Client: The target is a DUF503 domain-containing protein from an Omnitrophica bacterium, with this sequence: MFIGYLKVDIYIPYCHSLKEKRQIIARIKERLRNKFNVSVAEKPSDKWQRSELSFVCVNYTKSCLDEIMLKIEEYIRFHNDLHILDTQKEIL

The starting nanobody, numbered sequentially rather than by an antibody scheme, is: QVQLQESGGGLVQPGGSLRLSCAASGTVSVSNDMGWYRQAPGKERELVASIFSDGDTEYAESVEGRFTISRDNVKNTLYLQMNSLKPEDTAMYYCRDVFGDSWGQGTQVTVSS

Co-folded model of the target and the binder:
């Protein structure tokens, strides 16, 4: 059994407050949980133009985890108000 | 064979309008997360409009207020209404399911006086 870990660092250029960031990220997290069988969490931060999202999922096949993590990245990029600055992937 | 077919492109003057269509077939449903992309000569493809399965829409800054993405679930067709067209909008336009594996032929939009 393998565990996939994905961390994504996001920049939101048109976000103007922590309240606005929370609304944007909550919507994205809801869409991701509806689309994928993953656990997702945001790192606490006072920086409203930045967000760090971490994902975990389990599978018995490493190639399935790679595919899921790639699709999560693609789905995040499908949001015009978001830019991915960095990604980190691990299979444990 | 072809699961997404773009049409409706053409030659138009600045300030004009065009409506692009994307007919979906096979396993592709336009009720999914769908988008319109464009590629200008010498540039990378870019996402210009998105419609999510929950009905929300999003637009690139460069087209906001001028373009409208919509769909007809009965006809299984995605649309892009393009108003107030500018020479900078000249590109090949493509529709795509967010997880689609391949690009179609696209439809050419040319904005020139």
């Amino acid at each position: 059994m393998f565990i996939g870990y994905l961390k994504v660092d996001i920049y939101i250029p048109y976000c103007h407050s922590l309240k606005e960031k929370r609304q944007i990220i909550a919507r994205i997290k809801e869409r991701l949980r509806n689309k994928f069988n993953v656990s997702v969490a945001e790192k606490p931060s006072d920086k409203w133009q930045r967000s760090e999202l971490s994902f975990v999922c389990v599978n018995y096949t490493k190639s399935c985890l790679d595919e899921i993590m790639l699709k999560i990245e693609e789905y995040i990029r499908f949001h015009n108000d978001l830019h991915i600055l960095d990604t980190q992937k691990e299979i444990l | 064979q072809v699961q997404l077919q773009e049409s409706g492109g053409g030659l138009v003057q600045p300030g004009g309008s065009l409506r692009l269509s994307c007919a979906a077939s096979g396993t592709v449903s336009v009720s999914n997360d769908m988008g319109w992309y464009r590629q200008a000569p010498g540039k990378e493809r870019e996402l210009v409009a998105s419609i999510f399965s929950d009905g929300d829409t999003e637009y690139a800054e460069s087209v906001e207020g001028r373009f409208t993405i919509s769909r007809d679930n009965v006809k299984n067709t995605l649309y892009l209404q393009m108003n107030s067209l500018k020479p900078e909008d000249t590109a090949m336009y493509y529709c795509r399911d967010v997880f689609g594996d391949s690009w179609g032929q696209g439809t050419q939009v040319t904005v020139s006086s």

What is the site like?

Consultant: The target presents Arg27, Arg31, Lys35, Lys71, Glu74, Tyr75, Arg77 and Phe78 on helices, and Tyr14, Phe36, His79, Asn80 and Asp81 on loops. All structures and outcomes here are computed predictions, not measurements.

Client: What happens to binding with Asp33 to Met in CDR1?

Consultant: It likely falls sharply. Asp33 forms a salt bridge with target Lys35, hydrogen-bonds to Tyr75 and rests against Phe78. Uncharged methionine cannot replace that bridge, and the mutant has no reliable pose.

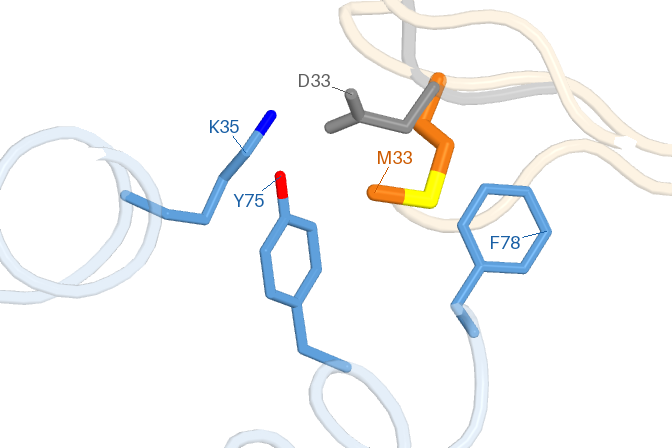
Asp33 to Met, overlaid on the earlier pose near target Lys35, Tyr75 and Phe78, with the old side chain gray, the new orange and target residues blue. Each close-up shows one of several predicted models, with close polar atoms joined by dashes; the text counts only contacts that most of the models share.

Client: Would Phe52 to Gly in CDR2, with Phe99 to Ile in CDR3, disrupt binding?

Consultant: Yes, predicted binding suffers badly. Phe52 lies against target Arg31, Phe78 and His79, and Phe99 against Phe36, Lys71 and Tyr75. With both rings gone the docking is uncertain, and neither edit can be singled out.

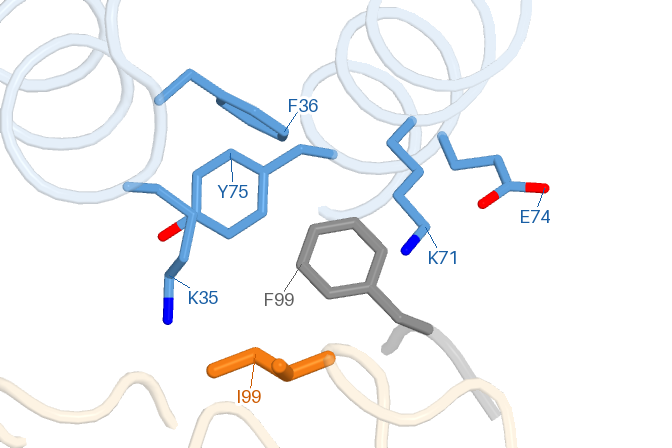
Phe99 to Ile, overlaid on the earlier pose near target Phe36, Lys71 and Tyr75.

Client: Is Phe52 to Tyr predicted to strengthen or weaken binding?

Consultant: To weaken it. Tyrosine keeps the same neighbors and hydrogen-bonds to the backbone of target Phe78, but binder Glu58 loses its bond to the Asn80 backbone. Accommodating the hydroxyl may cost more than it returns.

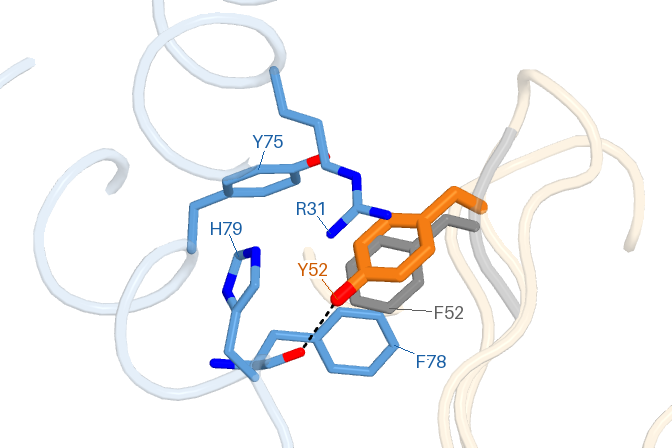
Phe52 to Tyr, with target Arg31, Phe78 and His79.

Client: What's the outcome of Gly35 to Val in CDR1, with Glu58 to Phe in CDR2?

Consultant: A large predicted reduction, with no dependable pose. Binder Gly35 only grazes target Phe78, while Glu58 pairs with Arg31 and hydrogen-bonds to the Asn80 backbone. Crowding at the first position or lost polarity at the second could be responsible.

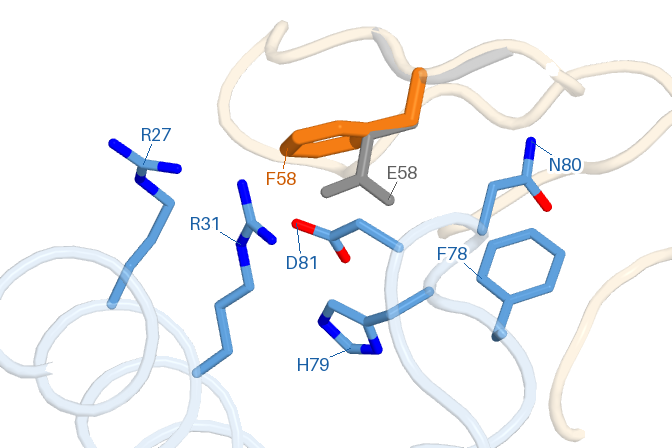
Glu58 to Phe, overlaid on the earlier pose near target Arg31 and Asn80.

Client: What happens with Ser53 to Gly in CDR2?

Consultant: Binding likely stays put. Serine only brushes target Lys35, and glycine makes no consistent contact. The binder's Asp54 bridge to Arg31 and Glu58 bond to the Asn80 backbone also go, apparently at little cost.

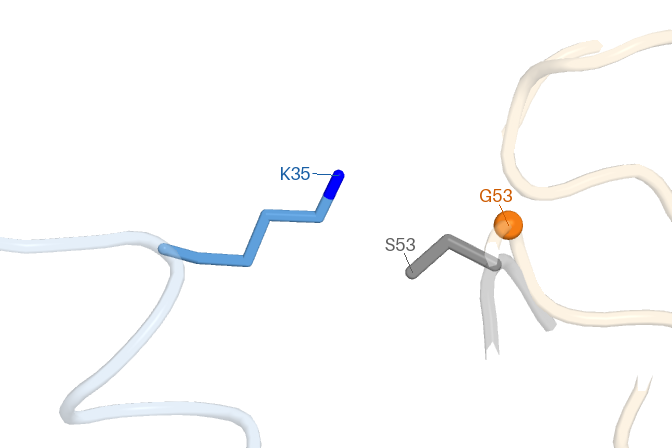
Ser53 to Gly, with target Lys35.

Client: Would Phe99 to Leu disrupt binding?

Consultant: No, it enhances predicted binding, and this becomes the working design. Leucine keeps target Phe36 and Tyr75 and trades packing against Lys71 for Lys35. Binder Val98 leaves Tyr75, but Ser50 gains a hydrogen bond to the Phe78 backbone, Ser53 one to Lys35, and Arg96 a salt bridge with Glu74. The smaller hydrophobic side chain may let these polar groups settle closer.

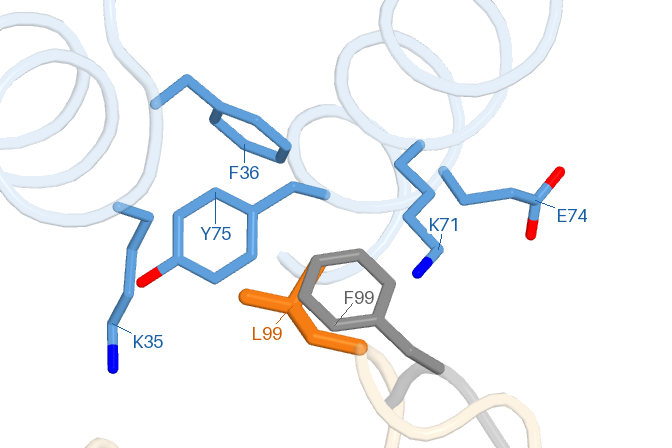
Phe99 to Leu, with target Lys35, Phe36, Lys71 and Tyr75.

Client: Do Asp33 to Leu and, in CDR2, Ser50 to Thr together strengthen or weaken binding?

Consultant: They are predicted to weaken it greatly, and the pose becomes unreliable. Leucine cannot make aspartate's polar links to target Lys35 and Tyr75. Threonine adds a methyl where serine bonds to Asn80 and the Phe78 backbone. The result echoes methionine at 33, though either edit could contribute.

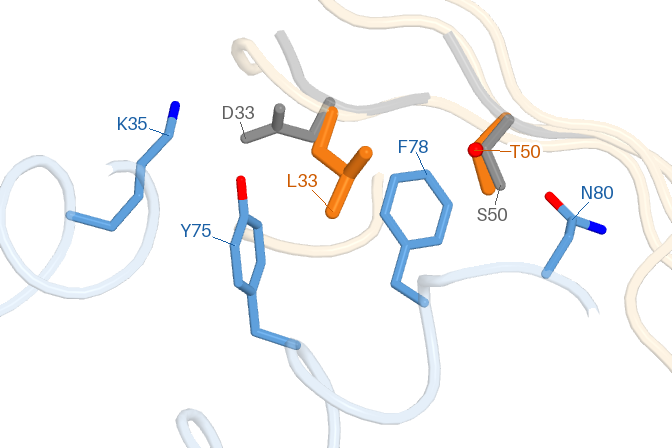
Asp33 to Leu and Ser50 to Thr, overlaid on the earlier pose near target Lys35, Tyr75, Phe78 and Asn80.

Client: What's the outcome of Tyr59 to His in CDR2?

Consultant: A predicted improvement, so His59 joins the working design. Both side chains merely skim target Asn80 and Asp81, so the contacts don't explain it.

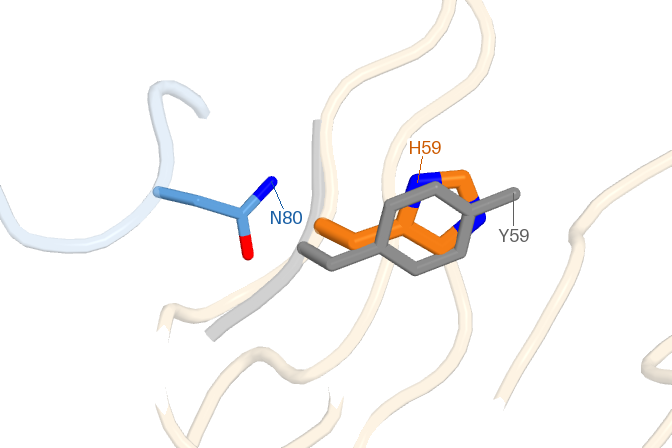
Tyr59 to His, with target Asn80.

Client: What happens with Phe52 to Met?

Consultant: Binding likely drops steeply. Methionine still meets target Arg31, Phe78 and His79, but misses Tyr75, which phenylalanine reaches in the working design. Binder Asp33 loses contact with Phe78, and Ser50 loses both hydrogen bonds. A flat, rigid ring may keep this cluster in place.

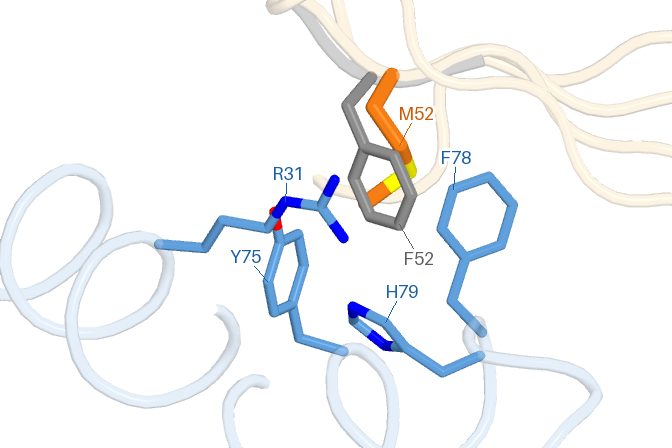
Phe52 to Met, with target Arg31, Tyr75, Phe78 and His79.

Client: Would Asp56 to Glu with Glu58 to Asn, both in CDR2, disrupt binding?

Consultant: No, predicted binding looks undisturbed, and the working design stands. Glu56 preserves the salt bridges to target Arg27 and Arg31. Asn58 gives up its bridge to Arg31 but adds a hydrogen bond to Asn80. Binder Glu61 loses both a backbone bond and a like-charge encounter with Asp81, while gaining a bond to Tyr14. These exchanges may cancel.

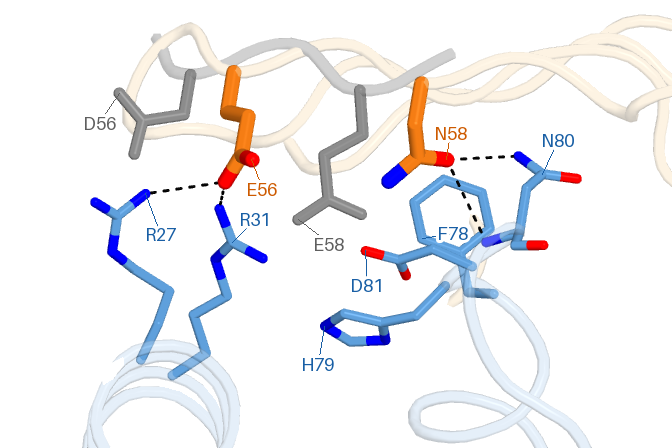
Asp56 to Glu and Glu58 to Asn, with target Arg27, Arg31 and Asn80.

Client: Does Phe52 to Ile strengthen or weaken binding?

Consultant: It is predicted to weaken it severely, leaving no trustworthy pose. Branched isoleucine presumably cannot match the ring's broad face against target Arg31, Tyr75, Phe78 and His79. Hydrophobicity alone seems insufficient.

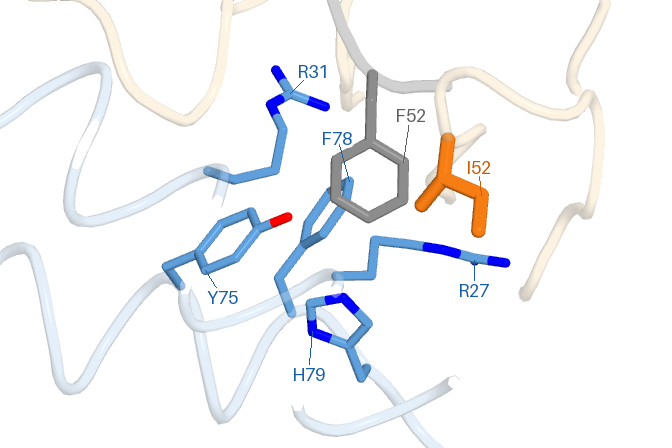
Phe52 to Ile, with target Arg31, Tyr75, Phe78 and His79.

Client: What's the outcome of Leu99 to Arg?

Consultant: A large predicted reduction. Leucine nestles against target Lys35 and Tyr75, with its backbone bonded to Lys71. Arginine finds no convincing placement, plausibly because it brings positive charge near two lysines.

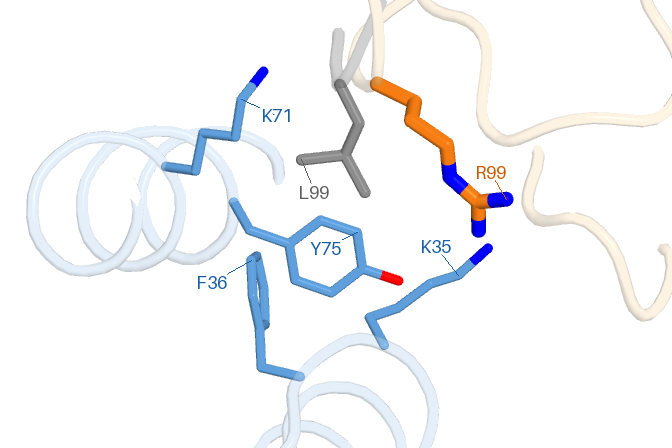
Leu99 to Arg, overlaid on the earlier pose near target Lys35, Lys71 and Tyr75.

Client: What happens with Ser50 to Phe?

Consultant: Binding likely goes far down, and the docking is uncertain. Serine fits against target Phe78, hydrogen-bonding to its backbone and to Asn80. Phenylalanine lacks the hydroxyl and is probably too bulky.

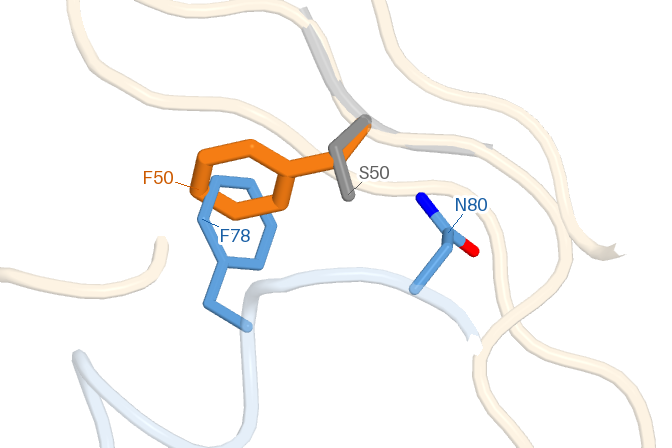
Ser50 to Phe, overlaid on the earlier pose near target Phe78 and Asn80.

Client: Would Ile51 to Tyr in CDR2, with Glu58 to Gln, disrupt binding?

Consultant: No, predicted binding improves, and both enter the working design. Position 51 hardly reaches target Phe78 either way. Gln58 loses the Arg31 bridge and one bond to Asn80, but keeps its hold on the Asn80 backbone and gains a hydrogen bond to Asp81. Binder Glu61 sheds its backbone bond and like-charge encounter with Asp81. A neutral amide may suit that acidic neighbor, but neither edit is isolated.

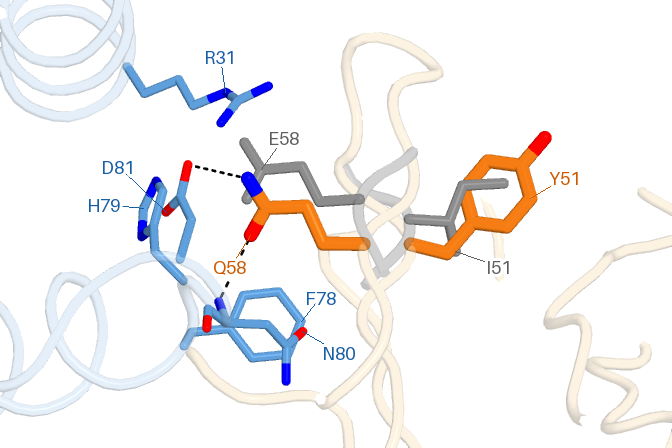
Ile51 to Tyr and Glu58 to Gln, with target Arg31, Phe78, Asn80 and Asp81.

Client: Does Gly35 to Val alone strengthen or weaken binding?

Consultant: It is predicted to weaken it greatly. Valine and binder Tyr37 gain contact with target Phe78, and Asp54 gains a bridge to Arg27, but binder Asp33, Ser50 and Phe52 all lose Phe78. Glycine apparently leaves the room that ring needs.

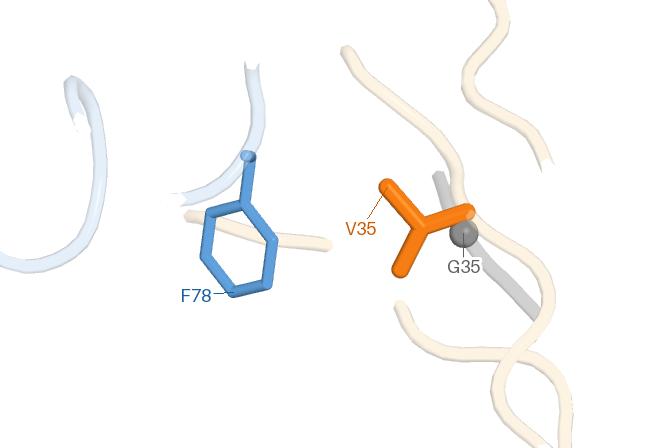
Gly35 to Val, with target Phe78.

Client: What's the outcome of returning His59 to Tyr?

Consultant: No meaningful predicted shift, so His59 stays. Either residue makes only glancing contact with target Asn80. Histidine's earlier advantage may depend on its surroundings, or may not be robust.

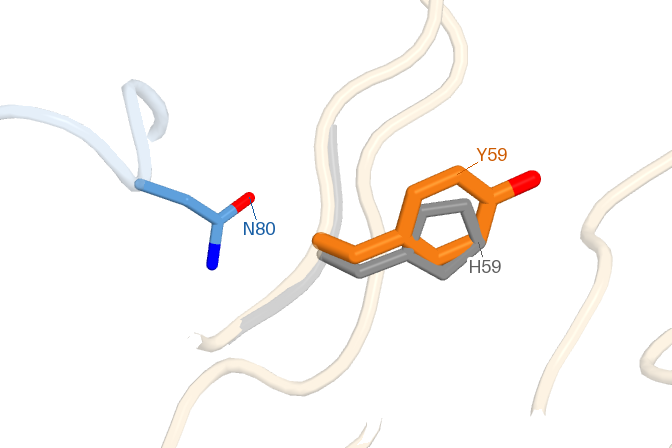
His59 to Tyr, with target Asn80.

Client: What happens with Gln58 to Asn?

Consultant: Binding likely stays put, and Gln58 remains. The shorter amide gives up target Asp81 but makes extra hydrogen bonds to Asn80, seemingly an even trade.

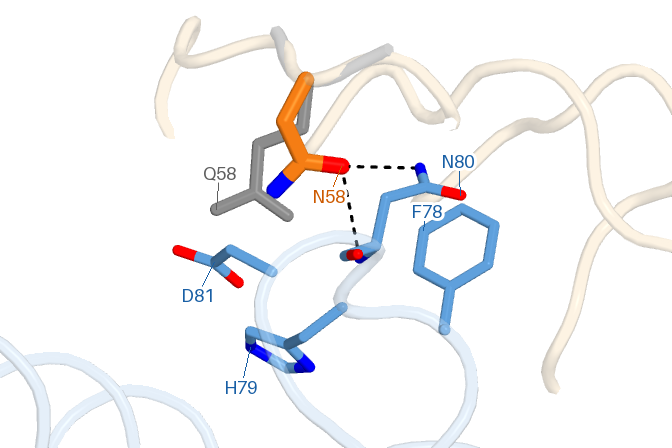
Gln58 to Asn, with target Asn80 and Asp81.

Client: Which design is best overall?

Consultant: The one carrying Ile51 to Tyr, Glu58 to Gln, Tyr59 to His and Phe99 to Leu. It is predicted to bind far better than the start, with a confidently modelled interface. Its sequence is: QVQLQESGGGLVQPGGSLRLSCAASGTVSVSNDMGWYRQAPGKERELVASYFSDGDTQHAESVEGRFTISRDNVKNTLYLQMNSLKPEDTAMYYCRDVLGDSWGQGTQVTVSS

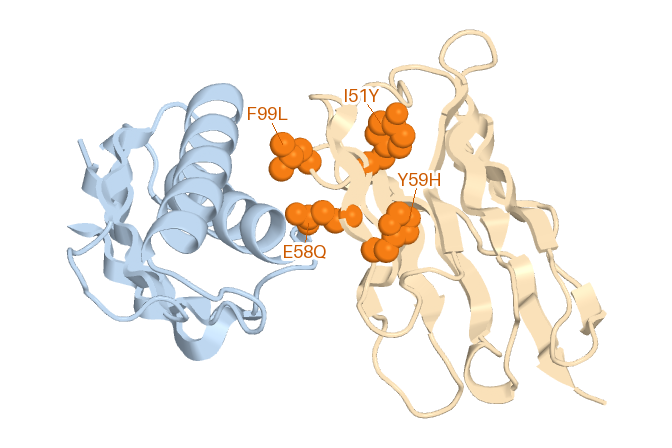
The final complex, target pale blue and binder pale orange, with side chains that differ from the start as orange spheres.

Client: What does this target want from a binder?

Consultant: The predictions favor a close fit around target Phe78, with phenylalanine at binder position 52, a small hydrogen-bonding serine at 50 and glycine at 35 to leave room. They favor aspartate at 33 for target Lys35 and Tyr75, an acid at 56 for Arg27 and Arg31, and leucine at 99 against Lys35, Phe36 and Tyr75. Either glutamine or asparagine serves at 58 beside Asn80, while 53 and 59 look tolerant.

They disfavor hydrophobic replacements at 33, bulk at 35 or 50, positive charge at 99, and every tested substitute for Phe52, even tyrosine.